Mutating a nanobody against a Ferrimonas HPr protein

The target was an HPr family phosphocarrier protein from Ferrimonas.

Target sequence: MATRDVTIAAPYGLHTRPAAVLVRQAQRYDADIILHCDGEQANCKSLFKLQMLNLCHGSTVTIEATGDDADLALRELTKLLKELR

Starting nanobody, numbered sequentially along the chain: QVQLVESGGGLVQPGGSLRLSCAASGFTISGYDMNWYRQVPGQGLEWVTSIDVEGYLLYADSVKGRFTVSRDNPKSTVSLQMNSLKPEDTGVYYCMALPYYDPRNFHWGQGTQVTVSS

In silico complex, binder last:
């Protein structure tokens, strides 16, 4: 299991389109990927669960990945989260 | 008072079509990403489709090519045209409005039942 913290830079948070981009990218990895925010969690491969997290601008989220490609997934998804607008 | 009301559900045979409508009152949908979810028997909620504030369309792979979502901001309505329906599409369909500026204040509808069965 590996983790990284990321601050949401998107000015209006992770709305439907940027959240869907994140989901699509997460689905490319075999690893289990969980986002944590404010004591809640969501499977990063599920748009429903992600939309229920409060992913506002300036929120810090923890990405947790478990599996063979976990380190690659964390690197690429952290980069993506910093770039999503 | 803020409200979303879904309608248009019913019983239909496999291969049939239904058109769902979601009517908003107490707010304007122009500032909202609009979403359709479904509660499948024995499973949790499943995302179906979204249409964002700019009209960009997103579909779950399981419905792509069969479902079409649209919005009519002046009428404060969202529609879901469902074609080539399968038994797996059976469920309660919910409309959800996600504010573009602050996703914490989302609104849910009450749901409309869709049953696809012989």
């Amino acid at each position: 299991m590996a983790t990284r913290d990321v601050t949401i830079a998107a000015p209006y948070g992770l709305h439907t389109r940027p959240a869907a981009v994140l989901v699509r990218q997460a689905q490319r990895y075999d690893a289990d990927i969980i986002l944590h925010c404010d004591g809640e969690q969501a499977n990063c491969k599920s748009l429903f669960k992600l939309q229920m997290l409060n992913l506002c601008h300036g929120s810090t989220v923890t990405i947790e990945a478990t599996g063979d490609d976990a380190d690659l997934a964390l690197r690429e998804l952290t980069k993506l989260l910093k770039e999503l607008r | 008072q803020v409200q979303l009301v879904e309608s248009g559900g019913g019983l239909v045979q496999p291969g049939g079509s239904l058109r769902l409508s979601c009517a908003a009152s107490g707010f304007t949908i122009s500032g909202y990403d609009m979403n359709w979810y479904r509660q499948v028997p024995g499973q949790g909620l499943e995302w179906v489709t979204s249409i964002d504030v700019e009209g960009y369309l997103l579909y779950a792979d399981s419905v792509k090519g069969r479902f079409t979502v649209s919005r009519d901001n002046p009428k404060s309505t969202v529609s879901l045209q469902m074609n080539s329906l399968k038994p797996e599409d059976t469920g309660v369909y919910y409309c959800m409005a996600l504010p573009y500026y602050d996703p914490r204040n989302f609104h849910w509808g009450q749901g409309t039942q869709v049953t696809v069965s012989s």

All structures and outcomes described here were computed predictions of the interface, and none was measured.

The first design carried L58I, in the nanobody's CDR2, which seemed not to matter for predicted binding. Isoleucine lay against target T16 and A20 just as leucine had, suggesting that this patch accepted either shape of medium-sized hydrophobic side chain. The starting sequence remained the working design.

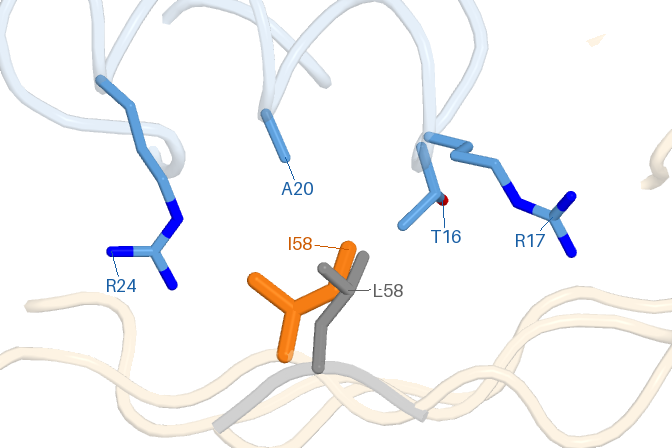
L58I with target T16, R17, A20 and R24; close-ups show the old side chain in gray, the new one in orange and target residues in blue. Dashes in these pictures mark polar contacts in a single prediction; only those that persist from model to model count as bonds in the text.

Next came P99A in CDR3, predicted to do essentially nothing to binding. Neither proline nor alanine made a lasting contact with the target, and the mutation was not kept.

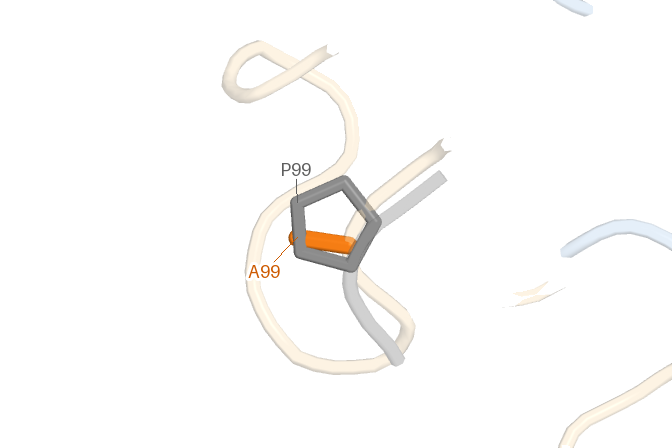
P99A, with no target residue near enough to draw.

The L58S variant was predicted to bind less strongly than the working design. Leucine had covered target T16 and A20, whereas the serine variant could not be placed reliably on the target. A small polar side chain was probably a poor substitute for that nonpolar cover.

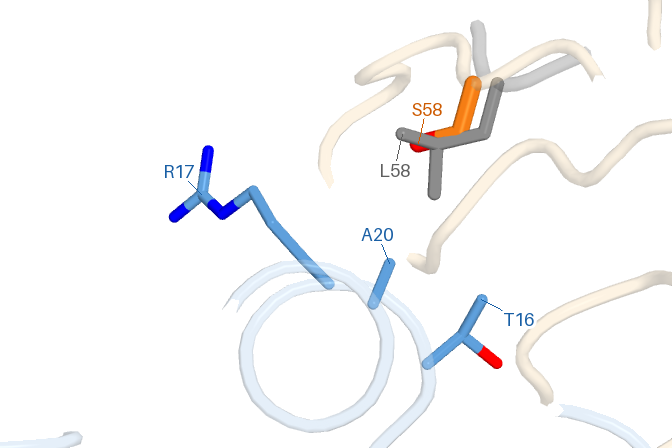
L58S with target T16, R17 and A20.

Y56I, in CDR2, left the working design as the better predicted binder. Tyrosine had rested against target R17, and the variant gave no dependable structure. A flat aromatic ring can lie along an arginine side chain, which the shorter, branched isoleucine may have been unable to do.

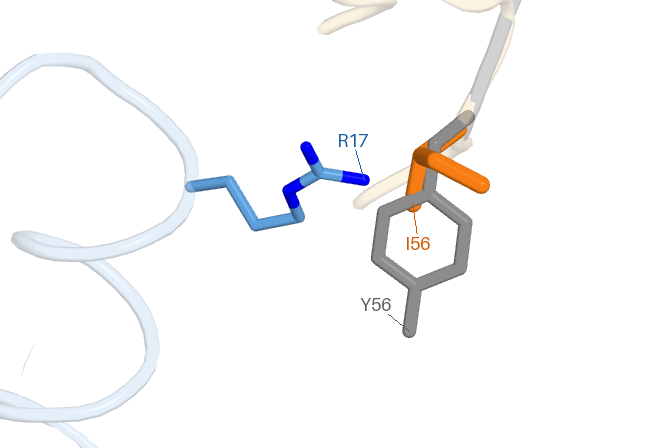
Y56I with target R17.

With P103S in CDR3, predicted recognition of the target improved. Proline had sat against target C56, while serine only grazed target N54, so the contacts did not explain the gain. This variant became the working design.

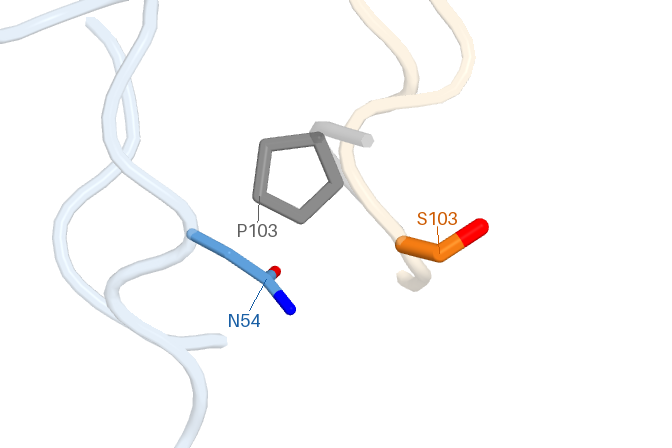
P103S with target N54, the old binder overlaid on the new pose.

The D52E variant showed far poorer predicted binding. This CDR2 aspartate had formed a salt bridge with target R17 in the starting model, though it only brushed R17 in the working design. The variant had no trustworthy pose. Since glutamate preserved the charge, its extra length was the likely problem.

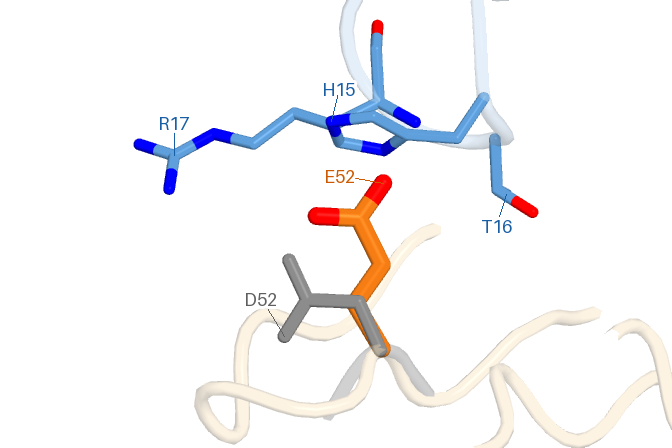
D52E with target H15, T16 and R17, the variant overlaid on the earlier design's pose.

M96Q, at the base of CDR3, seemed to hurt predicted binding. Methionine had lightly touched target Q51 and M52, and glutamine kept only the touch on Q51. Elsewhere, the hydrogen bonds from binder N35 to target Q51 and from binder Y100 to target H15 disappeared, as did the contact of binder L58 with target T16. The methionine may therefore have helped position other interface residues.

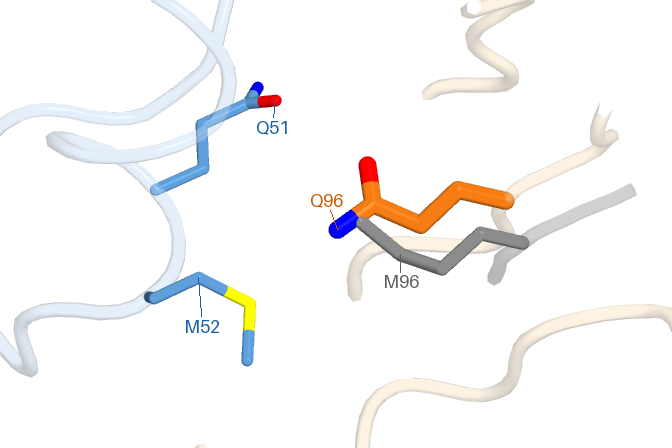
M96Q with target Q51 and M52.

For L58E, the prediction was a large reduction in binding. No reliable pose emerged to compare with leucine's contacts at target T16 and A20. Burying a carboxylate without a partner is costly, which plausibly made glutamate a poor match for this patch.

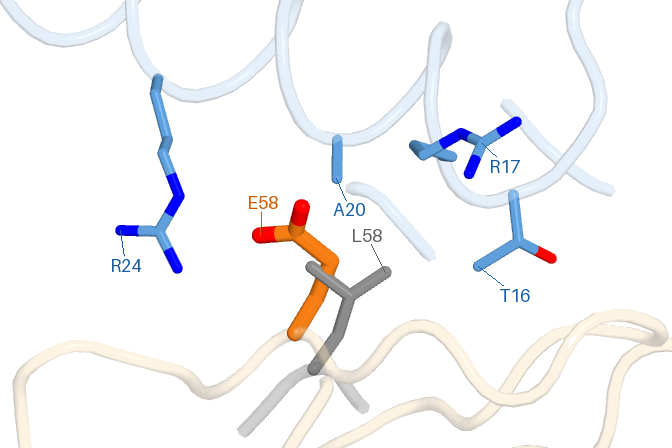
L58E with target T16, R17, A20 and R24.

The L98T variant, altered in CDR3, was expected to bind less strongly than the working design. Leucine had pressed against target Q51, but threonine only skimmed Q51 and T16, and binder Y100 lost its hydrogen bond to target H15. The shorter side chain apparently filled the space less well.

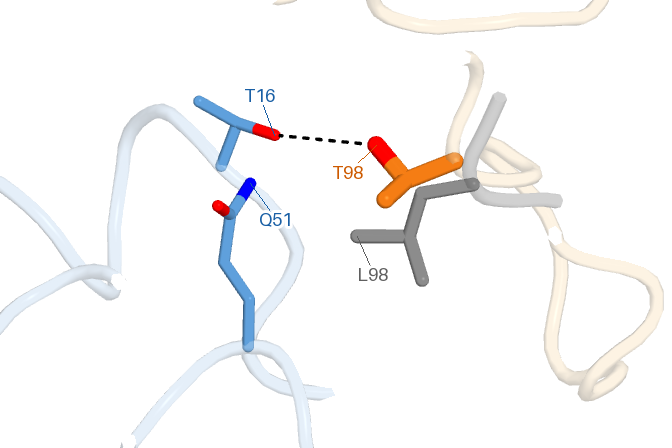
L98T with target T16 and Q51.

L58R left the working design as by far the better predicted binder. The variant could not be modelled with confidence, so its contacts were unknown. With both charges now faring very badly, the likeliest reading was that the surface at target T16 and A20 favored an uncharged, nonpolar partner.

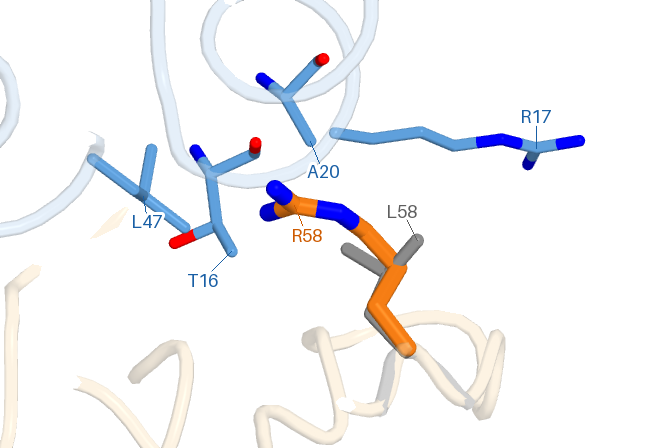
L58R with target T16, R17, A20 and L47, the variant overlaid on the earlier design's pose.

With Y100L in CDR3, predicted recognition was poorer than in the working design. Leucine still lay against target Y12 and H15 but could not make tyrosine's hydrogen bond to H15. Binder D33 gained a hydrogen bond to that histidine, while binder W108 lost contact with target M52. Hydrophobic bulk alone seemed insufficient to replace the tyrosine.

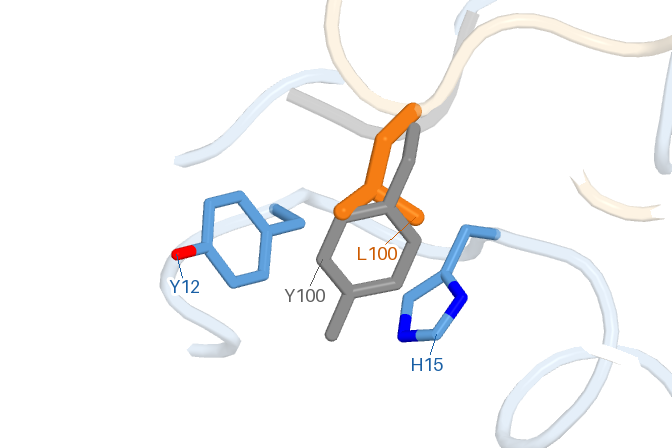
Y100L with target Y12 and H15.

The L58F variant showed poorer computed binding. Phenylalanine kept the contacts with target T16 and A20 and reached R17 as well. Binder Y37 gained a hydrogen bond to the backbone of target F48, but binder Y100 lost its bond to target H15. The larger ring may have shifted how the nanobody sat, a reminder that added contacts need not mean a better fit.

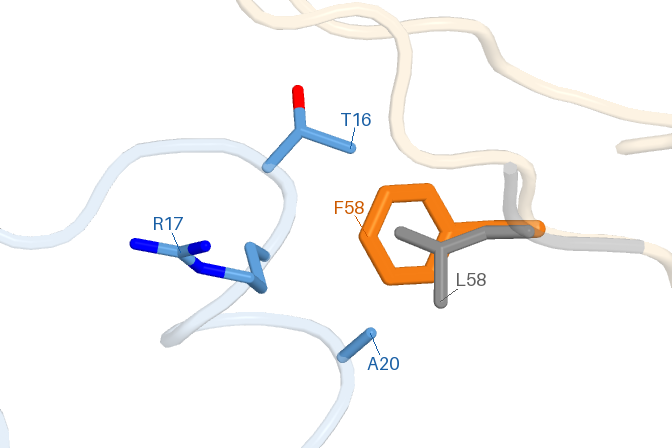
L58F with target T16, R17 and A20.

Y100M appeared to hurt predicted binding. Methionine stayed against target Y12 but gave up both the packing and the hydrogen bond with target H15, and binder W108 again lost target M52. New hydrogen bonds from binder D33 to target H15 and from binder S103 to the backbone of target Q51 evidently did not compensate. Both replacements pointed to a preference for tyrosine's ring, its hydroxyl or the two together.

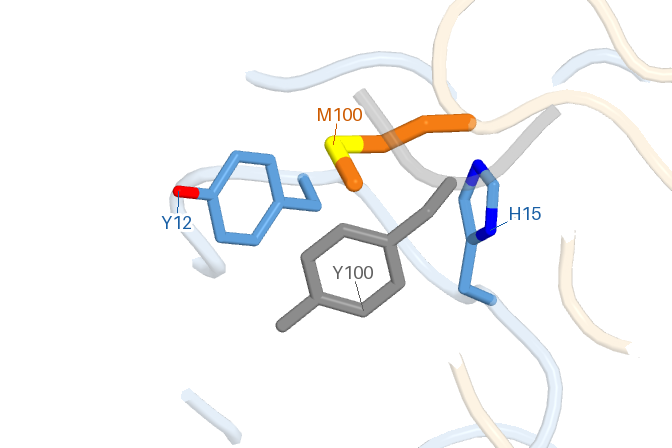
Y100M with target Y12 and H15.

At the neighboring CDR3 position, Y101W was predicted to reduce binding. Tyrosine had leaned on target Y12, and the tryptophan variant yielded no convincing pose. The larger ring may not have fitted, though there were no dependable contacts to confirm this.

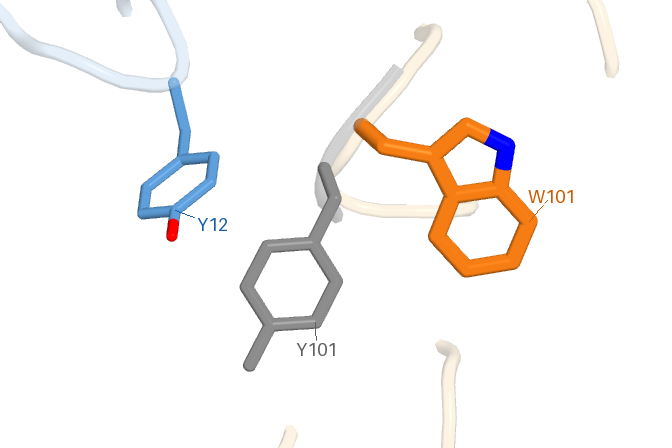
Y101W with target Y12.

The F106D variant, near the end of CDR3, bound less strongly than the working design in the prediction. Phenylalanine had rested on target M52, which aspartate scarcely reached. The short acidic side chain seemed to surrender a hydrophobic contact and supply nothing in return.

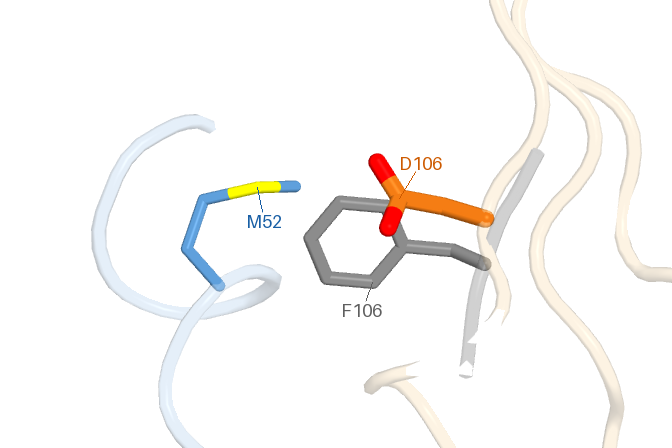
F106D with target M52.

With F106K, the working design was outperformed by a wide margin in predicted binding. Lysine preserved the contact with target M52 and added hydrogen bonds to target N54 and the backbone of target Q51. Its long hydrocarbon stem probably stood in for the ring while its amino group reached nearby acceptors, a combination aspartate could not offer. F106K joined P103S in the working design.

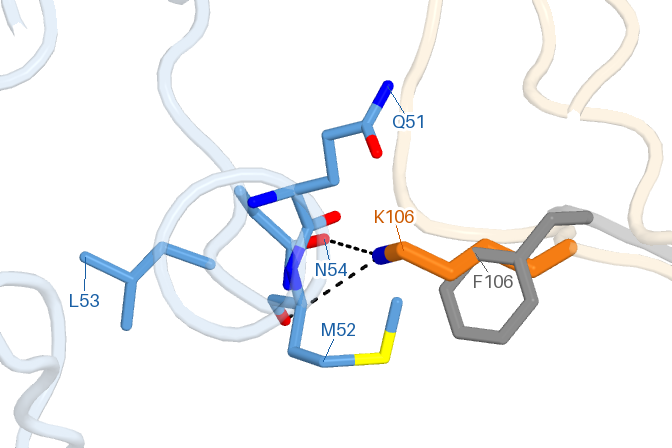
F106K with target Q51, M52, L53 and N54.

In the P99L variant, predicted recognition improved over the working design. Like proline, leucine had no persistent target contact. However, binder D33 and L98 both settled against target H15, with D33 also hydrogen bonding to it, and binder K64 no longer sat close to the like-charged target R24. Binder S103 lost a hydrogen bond to target N54. The benefit was probably indirect, through the shape of CDR3. Alanine had been neutral here in an earlier background, so removing proline may not have been enough by itself. P99L was kept.

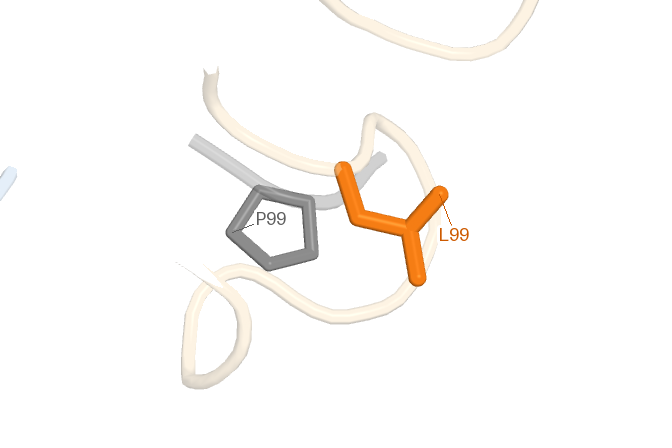
P99L, with no target residue near enough to draw.

The S103P reversion showed essentially unchanged predicted binding. Serine had lightly touched target N54, L55 and C56; proline sat more firmly against N54 and C56, while binder D33 lost its packing with target H15. Serine stayed, although its earlier advantage apparently depended on the rest of the loop.

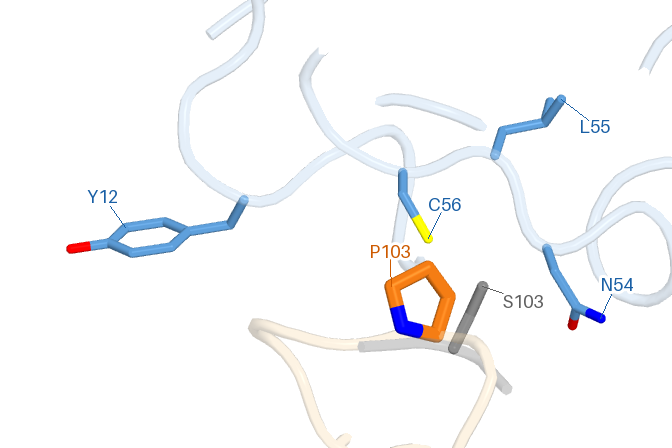
S103P with target Y12, N54, L55 and C56.

The best design overall was P99L+P103S+F106K, which had a confidently modelled interface and was predicted to bind far better than the starting nanobody.

Final sequence: QVQLVESGGGLVQPGGSLRLSCAASGFTISGYDMNWYRQVPGQGLEWVTSIDVEGYLLYADSVKGRFTVSRDNPKSTVSLQMNSLKPEDTGVYYCMALLYYDSRNKHWGQGTQVTVSS

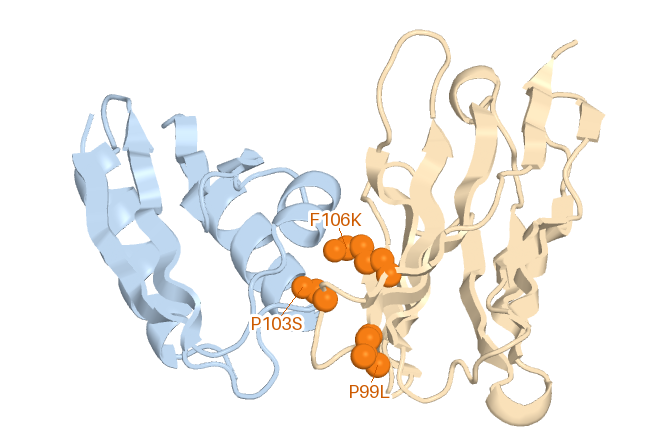
The whole final complex, with the target in pale blue, the binder in pale orange and side chains that differ from the start as orange spheres.

Taken together, the predictions favored a binder that met target T16, R17 and A20 with side chains of closely matched size. Binder D33 hydrogen bonded to target H15 and T16, while the acidic D52 and E54 and the aromatic Y56 of the binder engaged target R17. Binder position 58 did best with leucine or isoleucine. Around target L47, F48, Q51 and M52, binder N35, Y37, L45, W47 and W108 supplied hydrophobic contacts and hydrogen bonds, although these positions were never varied.

In CDR3, the predictions favored methionine at 96, leucine at 98 and 99, and tyrosines at 100 and 101 against target Y12, with either serine or proline at 103 in the final background. The largest gain came from lysine at 106, which combined a nonpolar stem against target M52 with hydrogen bonds to target Q51 and N54. The changes to avoid were, above all, a charge at binder position 58 or a longer acid at 52, followed by serine or phenylalanine at 58, more polar residues at 96 and 98, aspartate at 106, and the tested replacements for the tyrosines at 56, 100 and 101.